Q: The target is methionine synthase from Eubacterium, possibly just one domain of it: MNTDISREKIKTNIIKSVTDLNEKKTLRLVEKALNAGISMSDIAEYLQQGMDNVGELFEKEEYFIGDLIMAGIIFKEVMKLDKRSVADQKEAPGSRGTILIGTIHGDLHDIGKDIFIGLACVNGFNVIDLGVDVLPEVFVEKIREARPQILGFSGLLTTATAEVKKTLKMIHDAGLRDGLKIIVGGGLMQKEQESPEAFADAYVKNSGRGLEYCLEWAENGYR

The starting design is a 65-residue minibinder: MRRRRRRRSRRREDREELRALRALYREMQPEVQFYAANGNPPAVKLFSSFLKILEKAIERVERNQ

Computed backbone of the complex, before any changes:
Amino acid sequence: MNTDISREKIKTNIIKSVTDLNEKKTLRLVEKALNAGISMSDIAEYLQQGMDNVGELFEKEEYFIGDLIMAGIIFKEVMKLDKRSVADQKEAPGSRGTILIGTIHGDLHDIGKDIFIGLACVNGFNVIDLGVDVLPEVFVEKIREARPQILGFSGLLTTATAEVKKTLKMIHDAGLRDGLKIIVGGGLMQKEQESPEAFADAYVKNSGRGLEYCLEWAENGYR
Amino acid sequence: MRRRRRRRSRRREDREELRALRALYREMQPEVQFYAANGNPPAVKLFSSFLKILEKAIERVERNQ
């Protein structure tokens, strides 16, 4: 069967149906694509292109919040058609250790954090997500409660360095620094800014690099 | 025909829109973690990208306040 022309037409129709926010048509087209052997990876790419169009229409004030809500509904319903790929977990949950992560106080940016959490979970880490705008005291309390192997700071604000250092010092003063691997993401703090009471084991700019450190630490027994 | 929005400064409408955008953002955040835990990289990418779109939308509406 020659599916090249059929695949391109299915792609175009999915992008258009998402752009038009037609839930019923989008679900029908995605089901058709799956039955034709098109991967969910390719289908997600088509959905993403339609999503980009919706975002542009919102920025141009041709679409509104109700349209973005409908887009979210469509994406949630489409993923149900993938039969819940729950059996594809490659590592036992929590087998590599526990990561505690949050965005520092004063910072509400959490896209990188969410991506990192997803990658860490798939790779066998148990992740405790404190959320955003997390006070230093909350980090200390949760470290004491959960006794994680890894602590991560996420964020994007250049003014967050003082809060990161304050939090690191509080962890040190509480006697919790030993036996804890600490990773600072987002360029919130650099190695040159550390002190004996406020230092991390890794300073990274992106979630992939952060995951690499976490995997190395787990493989080496958190030495 | 898609409705065309004709609004001069509308503080109440912008505040309601911002609240709704933030609520939608919070509703979608768990989807990333759920699909990552279930080994579904395409879904992780899709919802992460949607969160970026919502973040830009929130930033734009905030500037109008």
């Amino acid at each position: 069967m020659n599916t090249d022309i059929s695949r391109e037409k299915i792609k175009t129709n999915i992008i258009k149906s998402v752009t038009d926010l037609n839930e019923k048509k989008t679900l029908r087209l995605v089901e058709k694509a799956l039955n034709a052997g098109i991967s969910m990876s390719d289908i997600a790419e088509y959905l993403q292109q339609g999503m980009d169009n919706v975002g542009e229409l919102f920025e141009k004030e041709e679409y509104f919040i109700g349209d973005l809500i409908m887009a979210g509904i469509i994406f949630k319903e489409v993923m149900k058609l993938d039969k819940r790929s729950v059996a594809d977990q490659k590592e036992a949950p929590g087998s590599r250790g526990t990561i505690l992560i949050g965005t520092i106080h004063g910072d509400l940016h959490d896209i990188g954090k969410d991506i990192f959490i997803g990658l860490a979970c798939v790779n066998g880490f148990n992740v405790i997500d404190l959320g955003v705008d997390v006070l230093p005291e909350v980090f200390v309390e949760k470290i004491r409660e959960a006794r994680p192997q890894i602590l991560g700071f996420s964020g994007l604000l250049t003014t967050a360095t003082a809060e990161v250092k304050k939090t690191l010092k509080m962890i040190h003063d509480a006697g919790l620094r030993d036996g804890l691997k600490i990773i600072v993401g987002g360029g919130l703090m650099q190695k040159e800014q550390e002190s004996p009471e406020a230092f991390a084991d890794a300073y990274v700019k992106n979630s992939g690099r952060g995951l690499e450190y976490c995997l190395e630490w787990a493989e080496n027994g958190y030495r | 025909m898609r409705r065309r929005r004709r609004r001069r400064s509308r503080r109440r409408e912008d505040r309601e829109e911002l609240r709704a955008l933030r609520a939608l953002y919070r509703e979608m955040q768990p989807e990333v973690q759920f699909y990552a835990a279930n080994g579904n990289p395409p879904a992780v990418k899709l919802f992460s990208s949607f969160l970026k779109i919502l973040e830009k939308a929130i930033e734009r509406v905030e500037r109008n306040q």

Where do they meet?

A: The binder lays two helices on a mostly helical surface. Its L21, L24, L46, F47 and F50 cover a nonpolar patch that includes the target's M51, F58, I65, L68, F75 and M79. Polar partners on the target include Q48, K76 and D110. All structures and binding effects here are computed, not measured.

Q: Which binds more strongly, the starting design or its E27R/E31F variant?

A: The starting design, by prediction. In the binder's first helix, E27 and E31 both form salt bridges with the target's K76. F31 still touches that lysine but cannot pair with its charge, while R27 lies against the target's N123 in a shifted pose. Losing the charge pairing may be the cost, though the substitutions are not separated. Neither is kept.

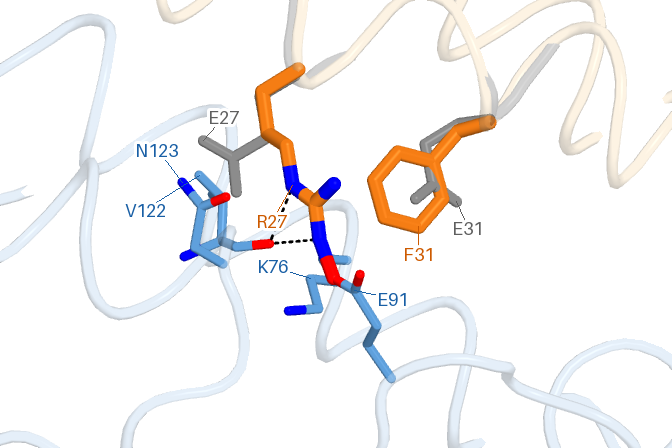
E27R/E31F near target K76 and N123, with the old binder laid onto the new pose, old side chains gray, new ones orange and target residues blue. These views use one predicted model apiece and draw its polar contacts as dashes; some don't hold up in repeat predictions, and the text doesn't count them.

Q: Does Q29E/L46F leave binding unchanged?

A: No, predicted binding drops sharply, and both are discarded. The binder's Q29 hydrogen-bonds to the target's D110, and L46, in the second helix, nestles among the target's L47, Q48, M51 and F75. The variant has no reliable pose, so its contacts are unknown and cannot show which substitution is responsible.

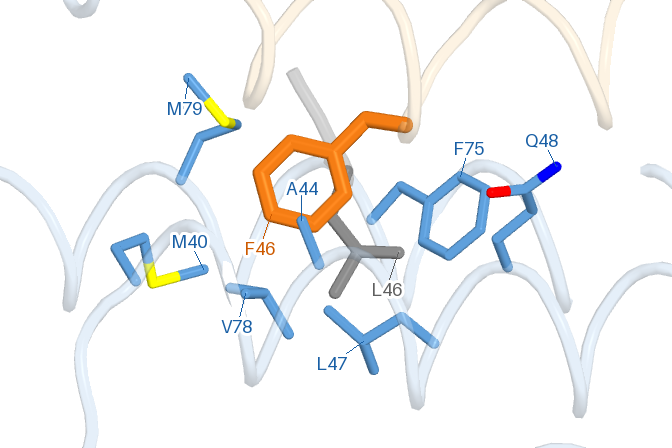
L46F with target A44, L47, Q48, F75 and M79.

Q: Would the N38L variant lose grip on the target?

A: No, its grip is predicted to tighten. Near the end of the binder's first helix, N38 only grazes the target loop around V86. Leucine rests against that valine, and the binder's L46 also reaches the target's M79. A nonpolar side chain probably suits valine better than an amide does. This becomes the best design so far.

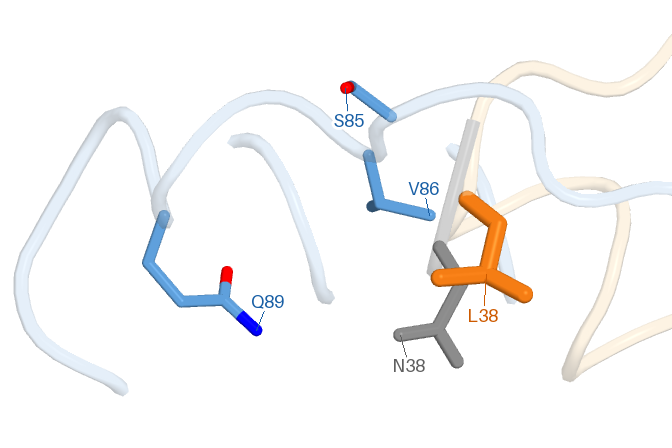
N38L beside target S85, V86 and Q89.

Q: Does adding A37M improve binding, or is it a liability?

A: Neither; it is predicted to be neutral and is not kept. The binder's small A37 sits against the target's G118. Methionine finds no lasting partner, and the binder's Q33 loses touch with the target's I117. The longer side chain seems to offer nothing here.

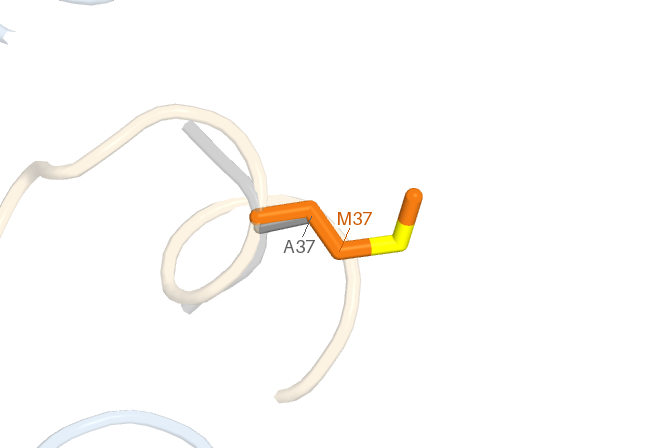
A37M, with the old binder laid onto the new pose and no target residue close enough to draw.

Q: Should I worry that E17V/A57Y might wreck binding?

A: It is predicted to worsen binding, so the N38L design stays. The binder's E17 and A57, on opposite helices, both touch the target's F58. V17 loses that contact, as does the binder's L21. Y57 keeps it and hydrogen-bonds to the backbone of the target's G55. The new bond may not repay the thinner packing around F58, but neither substitution can be blamed alone.

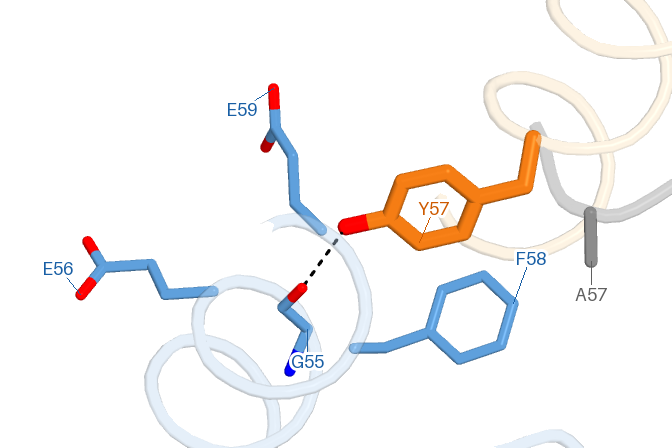
A57Y with target G55, F58 and E59.

Q: How does E31Y rank against the best design so far?

A: They look equivalent in the predictions, and E31 stays. Tyrosine gives up the salt bridge to the target's K76 but lies against that residue and P93, while the binder's P30 gains contacts nearby. That bridge seems replaceable while the binder's E27 is present, which hints that E27R, or losing both acids together, hurts E27R/E31F.

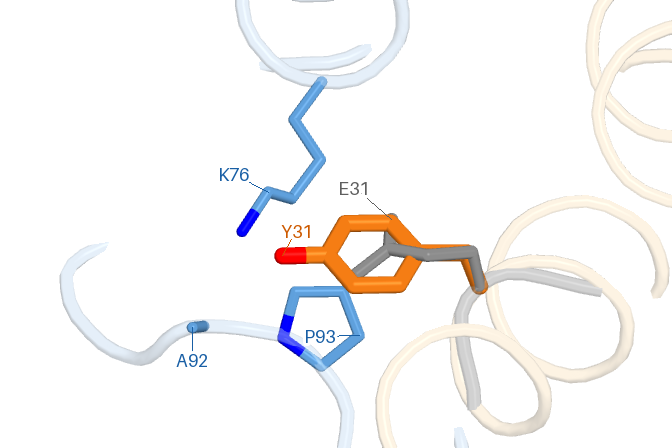
E31Y near target K76 and P93, with the old binder laid onto the new pose.

Q: Is binding the same with Q33I?

A: No, it is predicted to fall steeply, so Q33I is dropped. In the binder's first helix, Q33 hydrogen-bonds to the target's D114 and leans on D114 and I117. Isoleucine holds neither, and the binder's neighboring V32 leaves the target's D114 and I115. The site likely favors a flexible side chain that can donate a hydrogen bond to the aspartate.

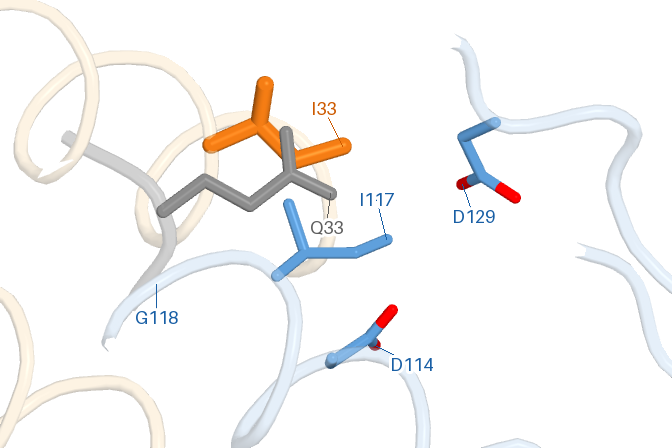
Q33I with target D114, I117 and G118.

Q: Would R26L/Q33F loosen the binder's hold?

A: Yes, greatly, in the prediction, and neither is kept. Binder position 26 has no stable contact as arginine or leucine. F33 cannot hydrogen-bond to the target's D114 and only brushes V127. The pose shifts, and the binder's V32 and A36 lose contacts. Given Q33I, replacing the glutamine is the likelier cause.

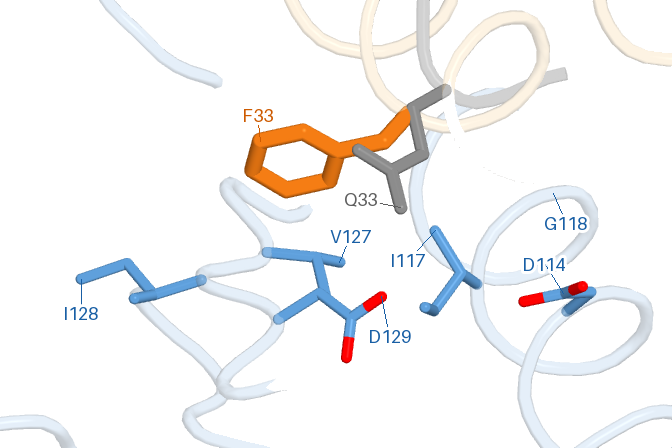
Q33F with target D114, I117 and V127.

Q: Is E27D/S49V a help or a liability?

A: Neither, as modelled, so it is set aside. The binder's D27, though shorter than glutamate, preserves the salt bridge with the target's K76. In the second helix, V49 trades serine's hydrogen bond to the target's Q48 for packing against Q48 and M51. The binder's V32 and Q33 lose some packing, so gains and losses may cancel.

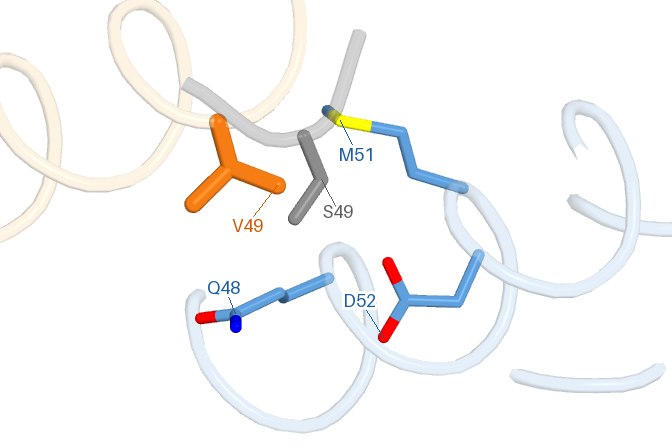
S49V beside target Q48, M51 and D52.

Q: I'm worried about L46F/R60K. Should I be?

A: Yes, binding is predicted to be much weaker, and both are rejected. The binder's F46 keeps most of leucine's neighbors but loses the target's M79. K60 forms a salt bridge with the target's E61, where arginine pairs with E59. The pose shifts, costing the binder's A20, L21 and L24 contacts. L46F now appears in two heavy losses, suggesting that the ring fits poorly.

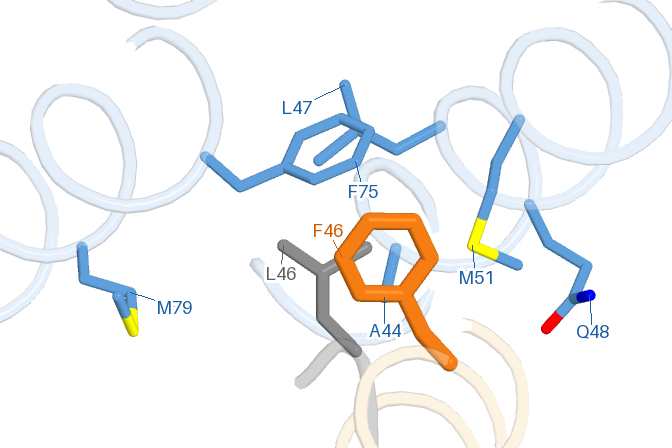
L46F among target L47, Q48, M51, F75 and M79.

Q: Which is stronger, A20Q/M28K or the best design so far?

A: The best design so far is predicted to bind more strongly, and it stays. The binder's Q20 touches the target's I65, as alanine does. M28 lies across the target's G72 and K76, whereas K28 retains only G72, and the binder's E27 loses its bridge to K76. Repulsion between the lysines is plausible, though A20Q may contribute.

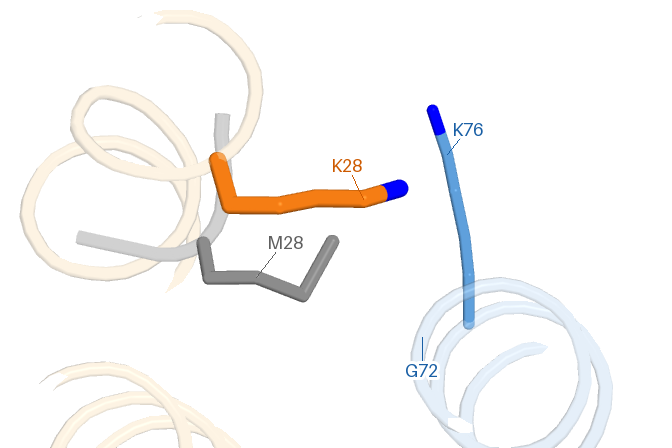
M28K with target G72 and K76.

Q: Does A43L leave binding as it is?

A: No, predicted binding goes down, so alanine stays. Early in the binder's second helix, A43 sits against the target's M79. Leucine meets the target's M40 and A44 instead, and the pose shifts, with the binder's A20, L21 and L24 losing contacts. There is probably too little room for the larger side chain.

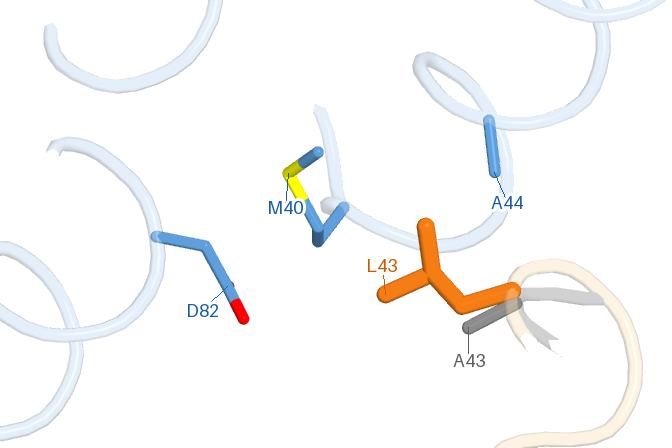
A43L near target M40, A44 and D82, with the old binder laid onto the new pose.

Q: If L21V/E55Q were made, would it lose grip?

A: Yes, a large loss is predicted, and the pair is not kept. The binder's L21 spans the target's F58 and I65, but the shorter valine reaches only I65. The binder's E55 skims the target's H109 and I111, and Q55 has no firm contact. The pose shifts, and the binder's E31 loses its bridge to the target's K76. The shortened leucine is the likelier cause, since position 55 is hardly engaged.

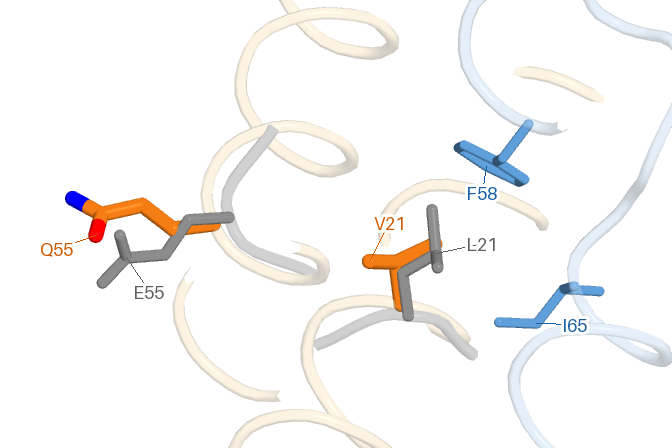
L21V/E55Q with target F58 and I65, the old binder laid onto the new pose.

Q: Does Q29E alone help or harm?

A: Neither; it is predicted to be neutral, and Q29 stays. The binder's glutamine hydrogen-bonds to the target's D110 and D114. Glutamate loses both, the pose shifts, and the binder's Q33 also loses its bond to D114. The contacts do not explain why this is tolerated. The result does point further toward L46F as the trouble in Q29E/L46F.

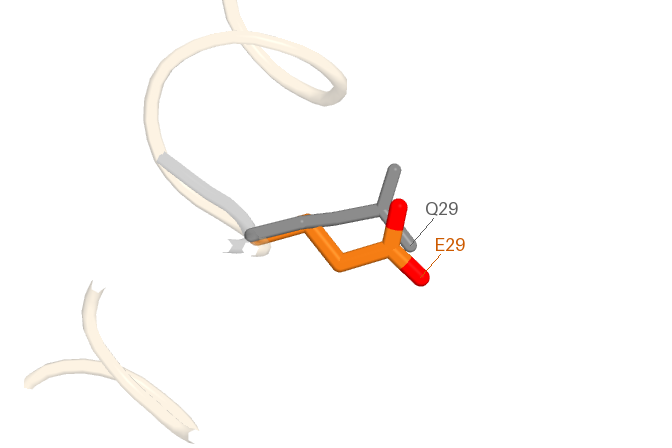
Q29E, with the old binder laid onto the new pose and no target residue close enough to draw.

Q: Is there reason to worry about N40D/E55Q?

A: No, it is predicted to enhance binding and becomes the best design so far. In the loop between the binder's helices, N40 hydrogen-bonds to the target's D82. D40 instead hydrogen-bonds to the target's S41 and forms a salt bridge with R84. The binder's Y35 takes over D82, and its A37 and L38 gain contacts, although A20, L21 and L24 lose some. Q55 still has no lasting partner, so the new charge pair is the likelier source of the gain, but N40D is never tested alone.

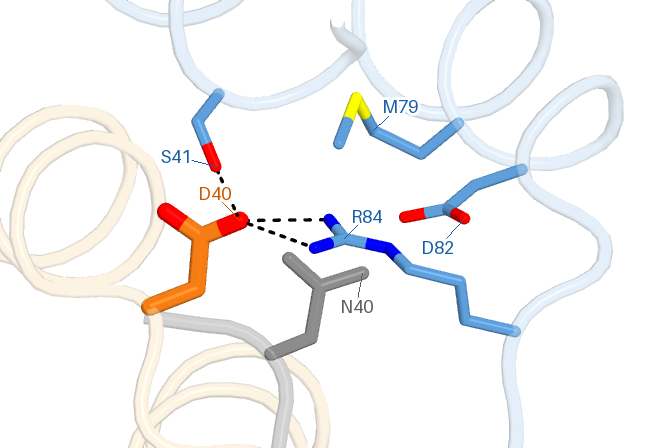
N40D with target S41, D82 and R84.

Q: How does D14L compare with that design?

A: Their predicted binding is about equal, so D14 stays. This position in the binder's first helix makes no sustained contact as aspartate or leucine. A nonpolar side chain presumably adds little without a surface to cover.

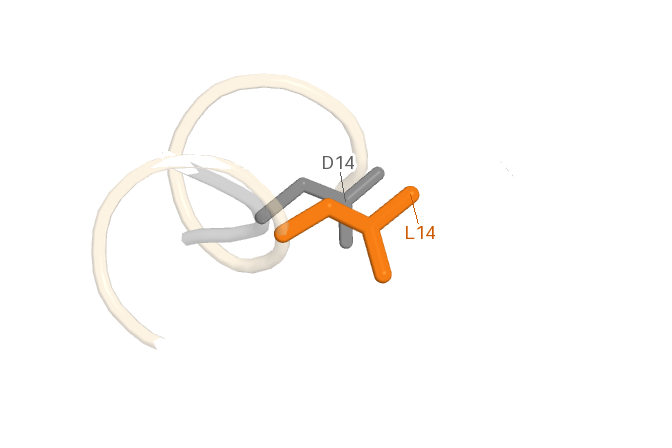
D14L, with no target residue close enough to draw.

Q: Is binding unchanged by E27D/F47P?

A: No, it is predicted to drop drastically, and neither is kept. The binder's E27 pairs with the target's K76, and F47 rests on the target's F75 and M79. No dependable pose emerges for the variant. Since E27D is tolerated alongside S49V, suspicion falls on proline, which removes the aromatic ring and tends to break helices.

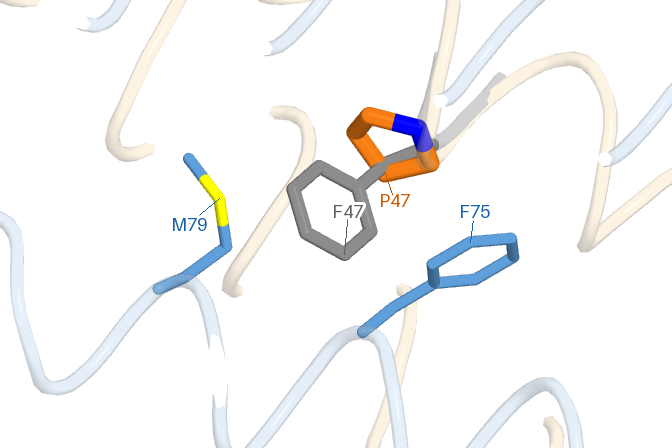
F47P with target F75 and M79, the variant laid onto the earlier design's pose.

Q: Would K52E weaken the grip?

A: Yes, severely, by prediction, so lysine stays. In the binder's second helix, K52 lies against the target's I111, while glutamate merely grazes I115. The pose shifts, the binder's Y25 loses its hydrogen bond to the target's D110, and the binder's D40 sits close to the like-charged target D82. Lysine's long nonpolar stem probably suits I111, and a negative charge may be unwelcome near the target's D110 and D114.

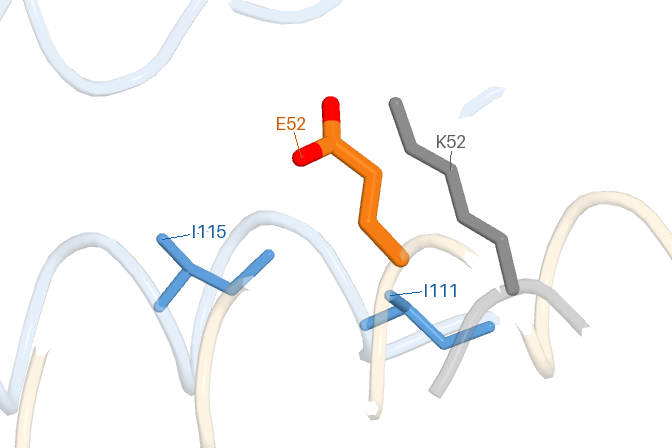
K52E with target I111 and I115.

Q: Which design is best overall, and what does this target want?

A: The N38L/N40D/E55Q design, which has a confidently modelled interface and is predicted to bind far better than the start: MRRRRRRRSRRREDREELRALRALYREMQPEVQFYAALGDPPAVKLFSSFLKILQKAIERVERNQ

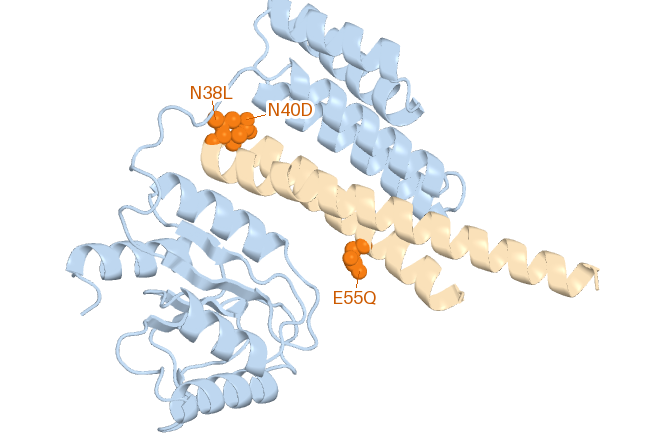
The whole final complex, with the target pale blue, the binder pale orange and the side chains that differ from the start as orange spheres.

The predictions favor a nonpolar core, with binder L21 on the target's I65, M28 across G72 and K76, and L46 and F47 against F75. Much of that evidence comes from paired substitutions, and the binder's L24 and F50 join this core without being tested. Binder position 43 does better with alanine than with leucine.

Around the core, they favor binder Q33 beside the target's D114, K52 on I111, L38 on V86 and probably D40 facing R84, with an acid at binder position 27 for the target's K76.

They argue against nonpolar replacements for the binder's Q33 and an acid at 52 and, less directly, against valine at 21, lysine at 28, phenylalanine at 46 and proline at 47.